The binder covered a helical patch of an RNA polymerase sigma subunit from Actinomycetota, where aromatic and aliphatic side chains lay among acidic residues and arginines. It was a 73-residue minibinder that met this surface mainly through its second and third helices. All structures and binding effects described here came from computation, not measurement.

Target sequence: MDEGSWAIECLVQAPVSAVRALSFEAFYRRDRDQVAKALALTIGDGALAVEATDEAMARALARWDRIGTYDNPGGWVFRVGLNWARSWLRRRRFEHELPESRPVEVRDPDVRADLDRALASLDVKHRSVVVLRHVLGYSSLETAKTLGISEGTVKSRLSRALVRLRNELEDHDA

Starting binder: MLERARRILRRRFGPVIGEAYLPAFKKMVRYEREWLRRGDPEAREMFEALRRALRPLFPPEQFRELVRLLRAA

Predicted structure:
């Protein structure tokens, strides 16, 4: 049998693959909405967050044989989506400041308006830590891995961000 | 063209997963265009990876139809 495919097929039959394999479709059903929400809160632009989520999900699909074995594929999608959106915004600001005109899906604006406003008072570095820790429920370690920073940096950014958020939410002028 | 592609995908996979694959097809066509225009090896790699992931999900005729629809969009 000529078949590099036969040798590859034997390797794929390893029990480890069967135990740890998460299909892309199962992942998408499980994590897409949560990651898109986290991106929207972090980016501050719902339409851009949808595009960032779509881009990151397509990149995850393209490499799913590897990414599907990760401990946290949702974190990977969040990081890729955030990096994509920040790069897109830099190019827009360099050329023009154009408003995003695409409709934004907003969950109960009145319920979340205070939080959205308070989050907007943070820069992206601090906002992403808050969103990962408290909206997605990631641990400090997961947040650190997701953002590519140290766990100590996660803790210090969260501490500073929570002080700022408390002040914004308690301030009548906020 | 996008709405026709969306209807094909939603009919085949349902509304949730059909929406996962529509952007993937759009990105595959876009990466192909970037590769052909600029010779970008990362765009080529991404195009080939997306094609490998998407192609087995469809009958050959339907895959070609989706590609044609998204190239026209």
């Amino acid at each position: 049998m000529d078949e590099g495919s036969w040798a590859i097929e034997c390797l794929v039959q390893a029990p480890v693959s069967a135990v740890r394999a998460l299909s892309f479709e199962a992942f998408y059903r499980r994590d897409r909405d949560q990651v898109a929400k986290a991106l929207a809160l972090t980016i501050g632009d719902g339409a851009l967050a949808v595009e960032a989520t779509d881009e990151a999900m397509a990149r995850a699909l393209a490499r799913w044989d590897r990414i599907g074995t990760y401990d946290n594929p949702g974190g990977w999608v969040f990081r890729v989506g955030l990096n994509w959106a920040r790069s897109w915004l830099r190019r827009r600001r360099f050329e023009h400041e154009l408003p995003e005109s695409r409709p934004v899906e907003v969950r109960d604006p009145d319920v979340r308006a205070d939080l959205d406003r308070a989050l907007a008072s943070l820069d992206v570095k601090h906002r992403s830590v808050v969103v990962l820790r408290h909206v997605l429920g990631y641990s400090s370690l997961e947040t650190a891995k997701t953002l590519g920073i140290s766990e100590g940096t996660v803790k210090s950014r969260l501490s500073r961000a929570l002080v700022r958020l408390r002040n914004e939410l308690e301030d009548h002028d906020a | 063209m996008l709405e026709r592609a969306r209807r094909i995908l939603r009919r085949r996979f349902g509304p949730v997963i059909g929406e996962a694959y529509l952007p993937a097809f759009k990105k595959m066509v876009r990466y192909e265009r970037e590769w052909l225009r600029r010779g970008d090896p990362e765009a080529r790699e991404m195009f080939e990876a997306l094609r490998r992931a998407l192609r087995p999900l469809f009958p050959p005729e339907q895959f070609r139809e989706l590609v044609r629809l998204l190239r026209a969009a």

Every replacement was made in the binder, and each step was compared with the working design, the best one up to that point.

## Step 1: position 13

The replacement p.Phe13His changed a helix 1 residue that grazed target Glu25. It was disfavored by the calculation and dropped. Histidine made no steady target contact, though losing so faint a touch hardly explained the result.

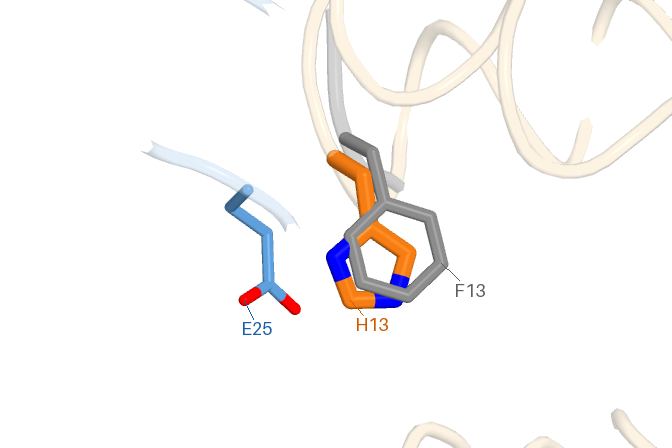
p.Phe13His near target Glu25, with the old side chain gray, the new one orange and target residues blue. These views use one predicted model apiece and draw its polar contacts as dashes; only those that persist from model to model count as bonds in the text.

## Step 2: position 27

In helix 2, p.Lys27Val replaced a lysine that lay against target Glu55 and Ala58 and formed a salt bridge with Glu55. The change was predicted to be beneficial and entered the working design. Valine kept both packing contacts without the bridge, suggesting that a compact nonpolar group suited this spot better than a long, flexible cation.

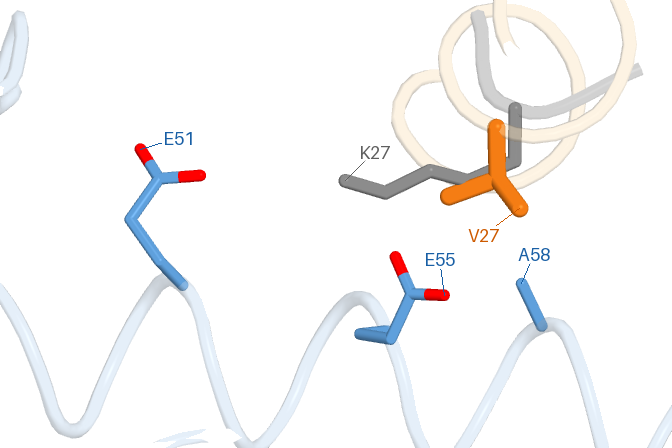
p.Lys27Val with target Glu51, Glu55 and Ala58.

## Step 3: position 31

With p.Tyr31Phe, helix 2 lost the hydroxyl of a tyrosine that hydrogen-bonded to target Glu55 and Arg59. The prediction was neutral, and tyrosine stayed. Phenylalanine only brushed Arg59, and binder Met46 lost its packing there. Those hydrogen bonds apparently added little, perhaps because water could substitute for them.

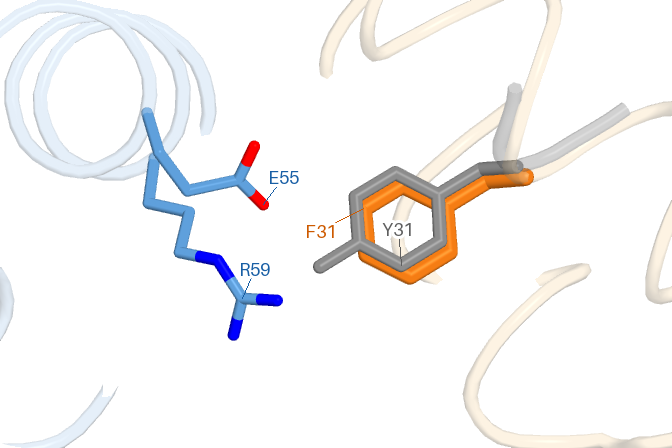
p.Tyr31Phe with target Glu55 and Arg59.

## Step 4: positions 10 and 46

This step combined p.Arg10Val, at a helix 1 site without steady target contact, and p.Met46Glu, where helix 3 rested on target Arg59. The pair was predicted to be neutral and was not kept. Val10 made no lasting contact, while Glu46 formed a salt bridge with target Arg63. Binder Glu45 lost its own bridge to that arginine, so one ion pair may simply have displaced another.

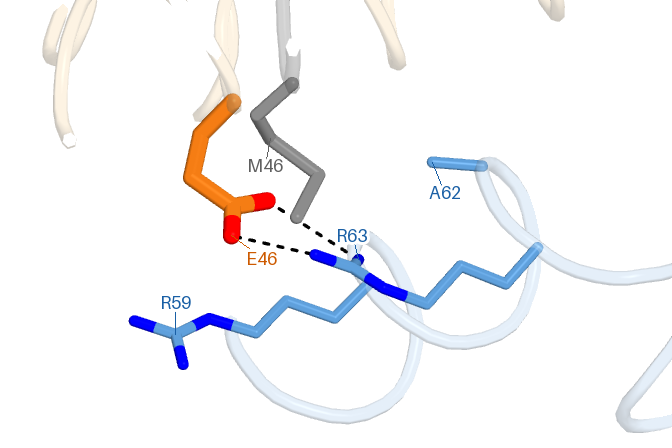
p.Met46Glu with target Arg59, Ala62 and Arg63.

## Step 5: positions 24 and 45

Next, p.Ala24Ser altered a residue just touching target Ala58 and Leu61, and p.Glu45Asn altered the salt-bridge partner of target Arg63. The calculation strongly disfavored the pair, which was discarded. Ser24 kept the faint contacts, but Asn45 had no steady partner. The lost charge, a hydroxyl beside nonpolar surface, or both could have been responsible.

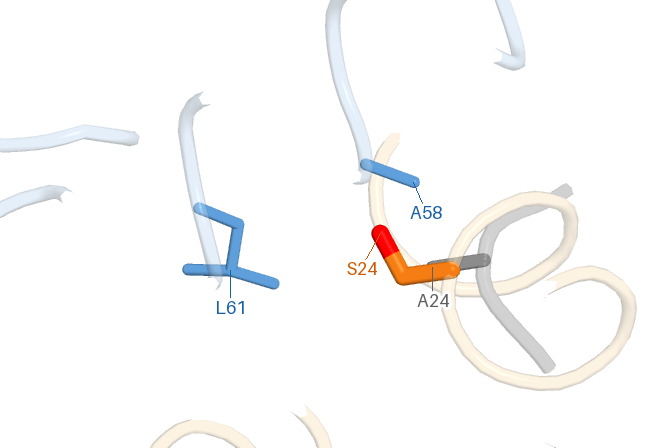
p.Ala24Ser with target Ala58 and Leu61.

## Step 6: position 49

The replacement p.Ala49Leu enlarged a helix 3 residue that sat against target Ala62. It was predicted to be neutral, so alanine remained. Leucine reached target Arg63 as well, suggesting room for a larger group but little reward for filling it.

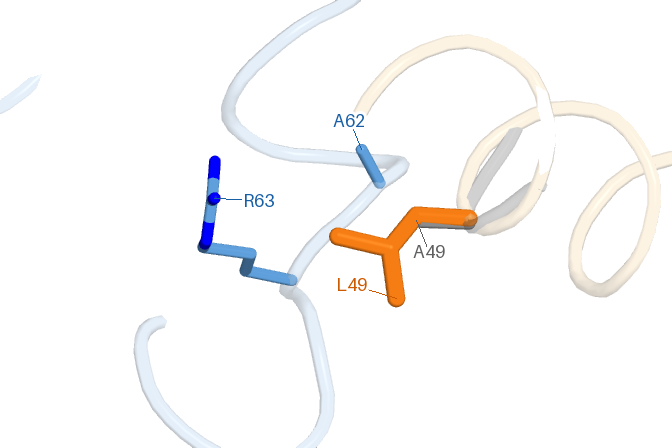
p.Ala49Leu with target Ala62 and Arg63.

## Step 7: positions 26 and 27

In helix 2, p.Lys26Glu reversed a charge that had no steady target partner, and p.Val27Ile extended the residue lying on target Glu55 and Ala58. Together they were neutral in the calculation and were left out. Glu26 found no partner either, while Ile27 added target Asp54 to its contacts, with no evident net gain.

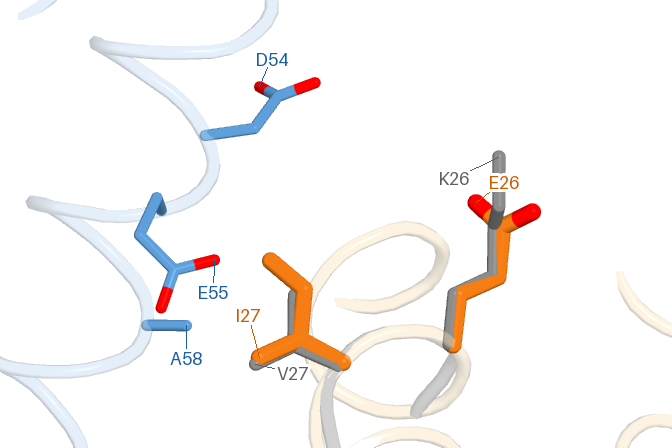
p.Val27Ile and p.Lys26Glu with target Asp54, Glu55 and Ala58, the old binder overlaid on the new pose.

## Step 8: positions 31 and 46

Here p.Tyr31Ala removed the side chain hydrogen-bonded to target Glu55 and Arg59, while p.Met46Leu changed another neighbor of Arg59. The predicted effect was neutral, and neither was retained. Ala31 lost steady contact, whereas Leu46 preserved the packing on Arg59. As in step 3, the tyrosine seemed dispensable.

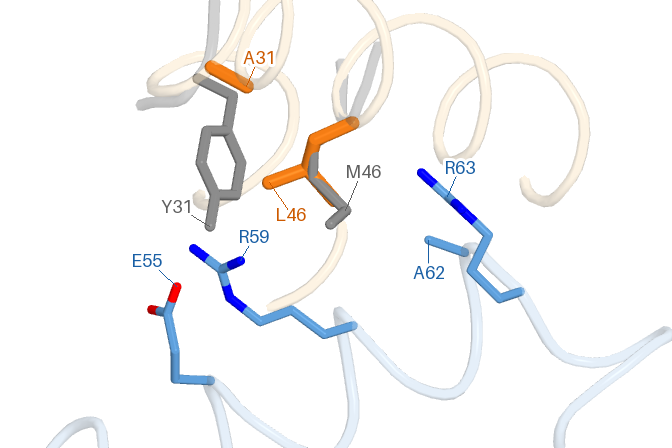
p.Met46Leu and p.Tyr31Ala with target Glu55, Arg59, Ala62 and Arg63.

## Step 9: positions 19 and 45

The replacements p.Glu19Trp and p.Glu45Leu exchanged two glutamates, the first skimming target Tyr28 and the second paired with target Arg63. They were predicted to be strongly deleterious and were dropped. Trp19 still only skimmed Tyr28, Leu45 made no steady contact, and binder Val16 and Ala49 lost their packing. Sharing the loss of Glu45 with step 5 hinted that its charge mattered, although neither step isolated it.

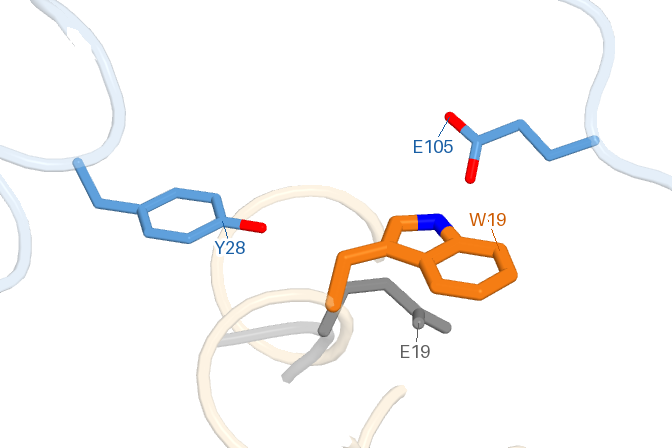
p.Glu19Trp with target Tyr28 and Glu105.

## Step 10: positions 20 and 26

This step paired p.Ala20Gly, at a residue nestled against target Tyr28, with p.Lys26Arg, at one lacking steady contact. The calculation found it neutral, and the working design stood. Gly20 barely reached Tyr28, while Arg26 formed salt bridges with target Glu51 and Asp54. A loss and a gain may have canceled, or both may have been minor.

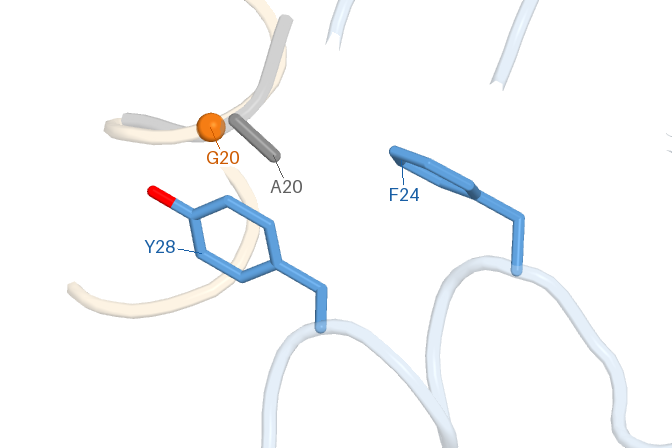
p.Ala20Gly with target Phe24 and Tyr28.

## Step 11: positions 22 and 53

Alongside p.Leu22Val, at a helix 2 site with no steady target contact, p.Ala53Leu enlarged a helix 3 residue resting on target Leu61. The combination was strongly disfavored by the calculation and set aside. No reliable binding pose emerged, so new contacts could not be assigned. Leu53 might have crowded Leu61, or Val22, a poorer helix former, might have unsettled the binder.

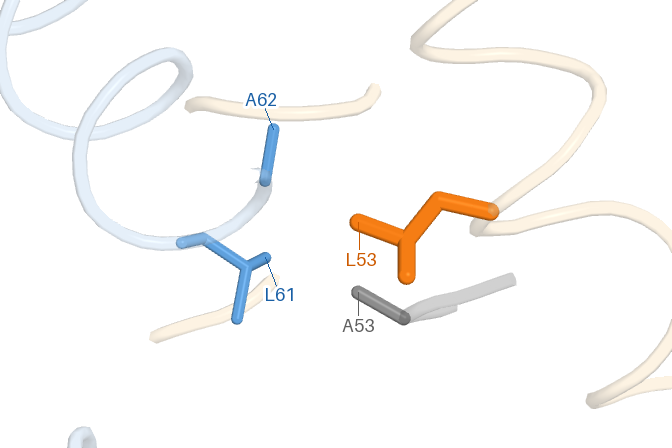
p.Ala53Leu with target Leu61 and Ala62.

## Step 12: position 20

On its own, p.Ala20Asp put a carboxylate where alanine lay against target Tyr28. It was predicted to be strongly deleterious and was not adopted. Aspartate still touched the ring, but binder Val16 lost Tyr28 and binder Ile17 lost target Arg29. A partly buried charge probably disturbed the neighboring packing.

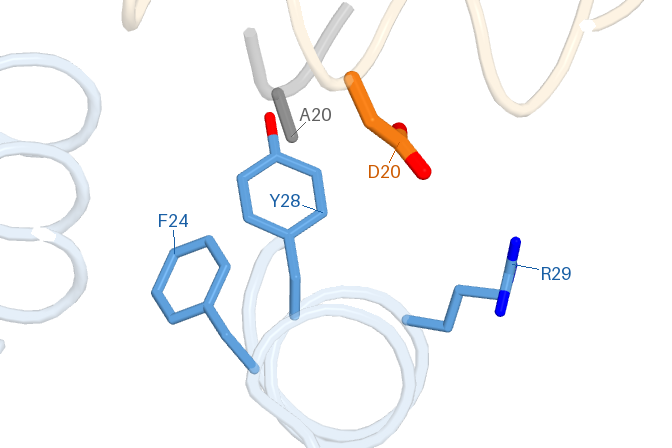
p.Ala20Asp with target Phe24, Tyr28 and Arg29.

## Step 13: positions 13 and 23

Here p.Phe13His, at the residue grazing target Glu25, was joined by p.Pro23Ala, where helix 2 leaned on target Asp54. The calculation favored the pair, and both entered the working design. His13 lightly touched target Glu25 and Arg29, Ala23 kept the Asp54 contact, binder Tyr31 gained packing on target Glu55, and binder Ala49 loosened from target Ala62. Removing a proline may have steadied the helix. Histidine alone had been disfavored, but in an earlier background, so the credit could not be firmly assigned.

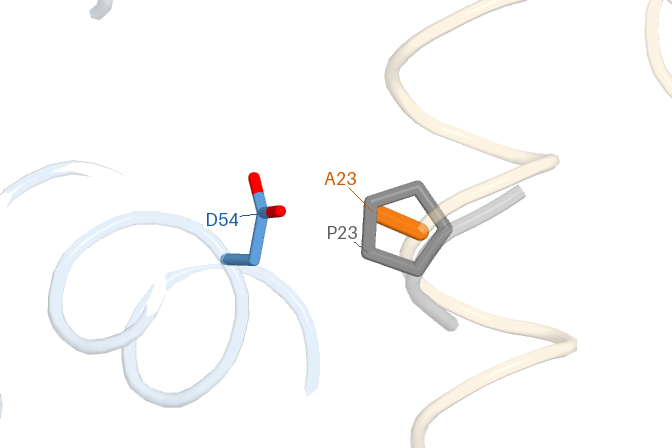
p.Pro23Ala with target Asp54.

## Step 14: position 27

The replacement p.Val27Ala trimmed the side chain covering target Glu55 and Ala58. The outcome was predicted to be neutral, and valine stayed. Alanine touched both only lightly, while binder Ala49 regained target Ala62. The benefit in step 2 may therefore have owed more to removing lysine than to valine's packing.

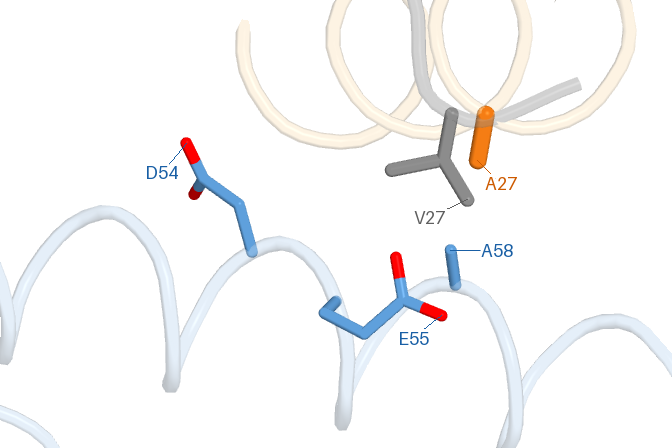
p.Val27Ala with target Asp54, Glu55 and Ala58.

## Step 15: position 49

With p.Ala49Phe, an aromatic ring replaced a methyl group that now only brushed target Ala62. This was disfavored by the calculation and dropped. Phe49 packed against target Ala62 and Arg63, but binder Tyr21 lost packing on target Phe24 and Glu25, and binder Leu50 lost Ala62. The rigid ring may have shifted the binder in a way the more flexible leucine had not.

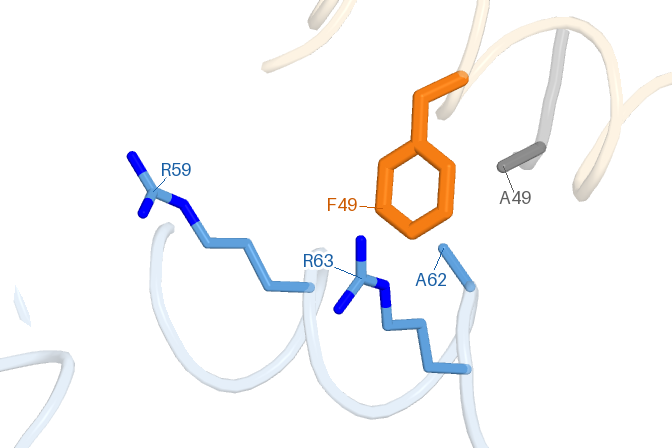
p.Ala49Phe with target Arg59, Ala62 and Arg63.

## Step 16: positions 20 and 23

Two helix 2 alanines, lying on target Tyr28 and Asp54 respectively, were changed by p.Ala20Glu and p.Ala23Gly. The pair was predicted to be deleterious and was discarded. Glu20 contacted target Phe24 and Tyr28, binder Tyr21 lost Phe24, and Gly23 scarcely reached Asp54. An acid beside aromatic rings echoed step 12, though glycine could also have loosened the helix.

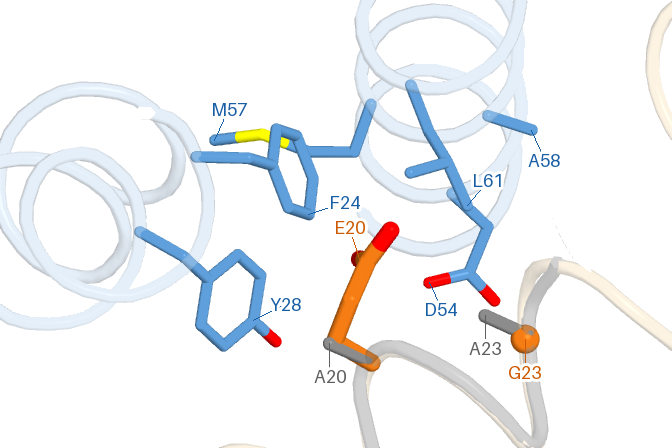
p.Ala20Glu and p.Ala23Gly with target Phe24, Tyr28, Asp54, Met57, Ala58 and Leu61.

## Step 17: positions 17 and 50

The replacement p.Ile17Val shortened a residue spanning target Glu25, Tyr28 and Arg29, and p.Leu50Gly removed a side chain covering target Ala58 and Ala62. The calculation disfavored them, and neither was kept. Val17 no longer reached Tyr28, and Gly50 kept only a faint touch on Ala62. Reduced nonpolar packing was the likely cause, though the two effects could not be separated.

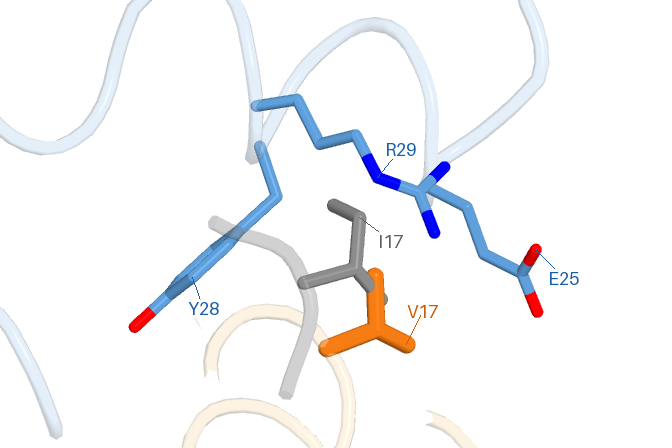
p.Ile17Val with target Glu25, Tyr28 and Arg29.

## What the predictions favored

The best design came from step 13 and carried p.Phe13His, p.Pro23Ala and p.Lys27Val. It was strongly favored over the start, with a confidently modeled interface.

Final binder: MLERARRILRRRHGPVIGEAYLAAFKVMVRYEREWLRRGDPEAREMFEALRRALRPLFPPEQFRELVRLLRAA

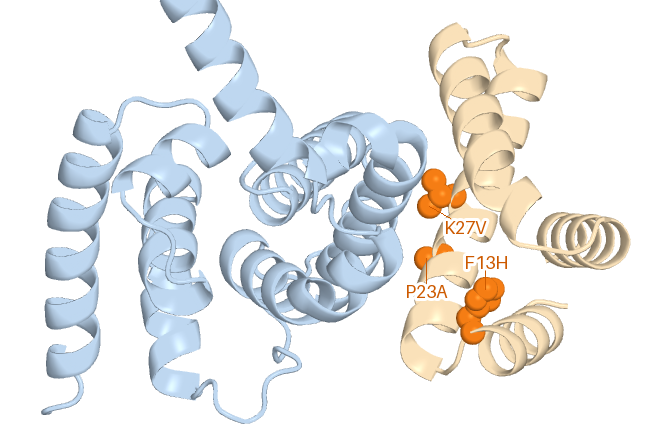
The final complex, with the target pale blue, the binder pale orange and side chains differing from the start as orange spheres.

The modeled interface rested on two largely nonpolar clusters. Binder Val16, Ile17 and Ala20 gathered around target Tyr28, while binder Leu50, Ala53 and Leu54 covered target Ala58, Leu61 and Ala62. Between them, binder Tyr21 contacted target Phe24 and Leu61 and hydrogen-bonded to target Glu25. Val16, Tyr21 and Leu54 were never varied.

The predictions favored a small uncharged residue at binder position 20, a modest aliphatic one at 27, and Ala23 together with His13. Less certainly, since the evidence came from paired replacements, they favored keeping the bulk of Ile17 and Leu50, the alanines at 24 and 53, and Glu45, although its salt bridge was not among the final contacts. Positions 26, 31 and 46 appeared tolerant, and added salt bridges brought no net predicted gain. The clearest things to avoid were an acid at position 20, against target Tyr28, and a bulky aromatic ring at 49.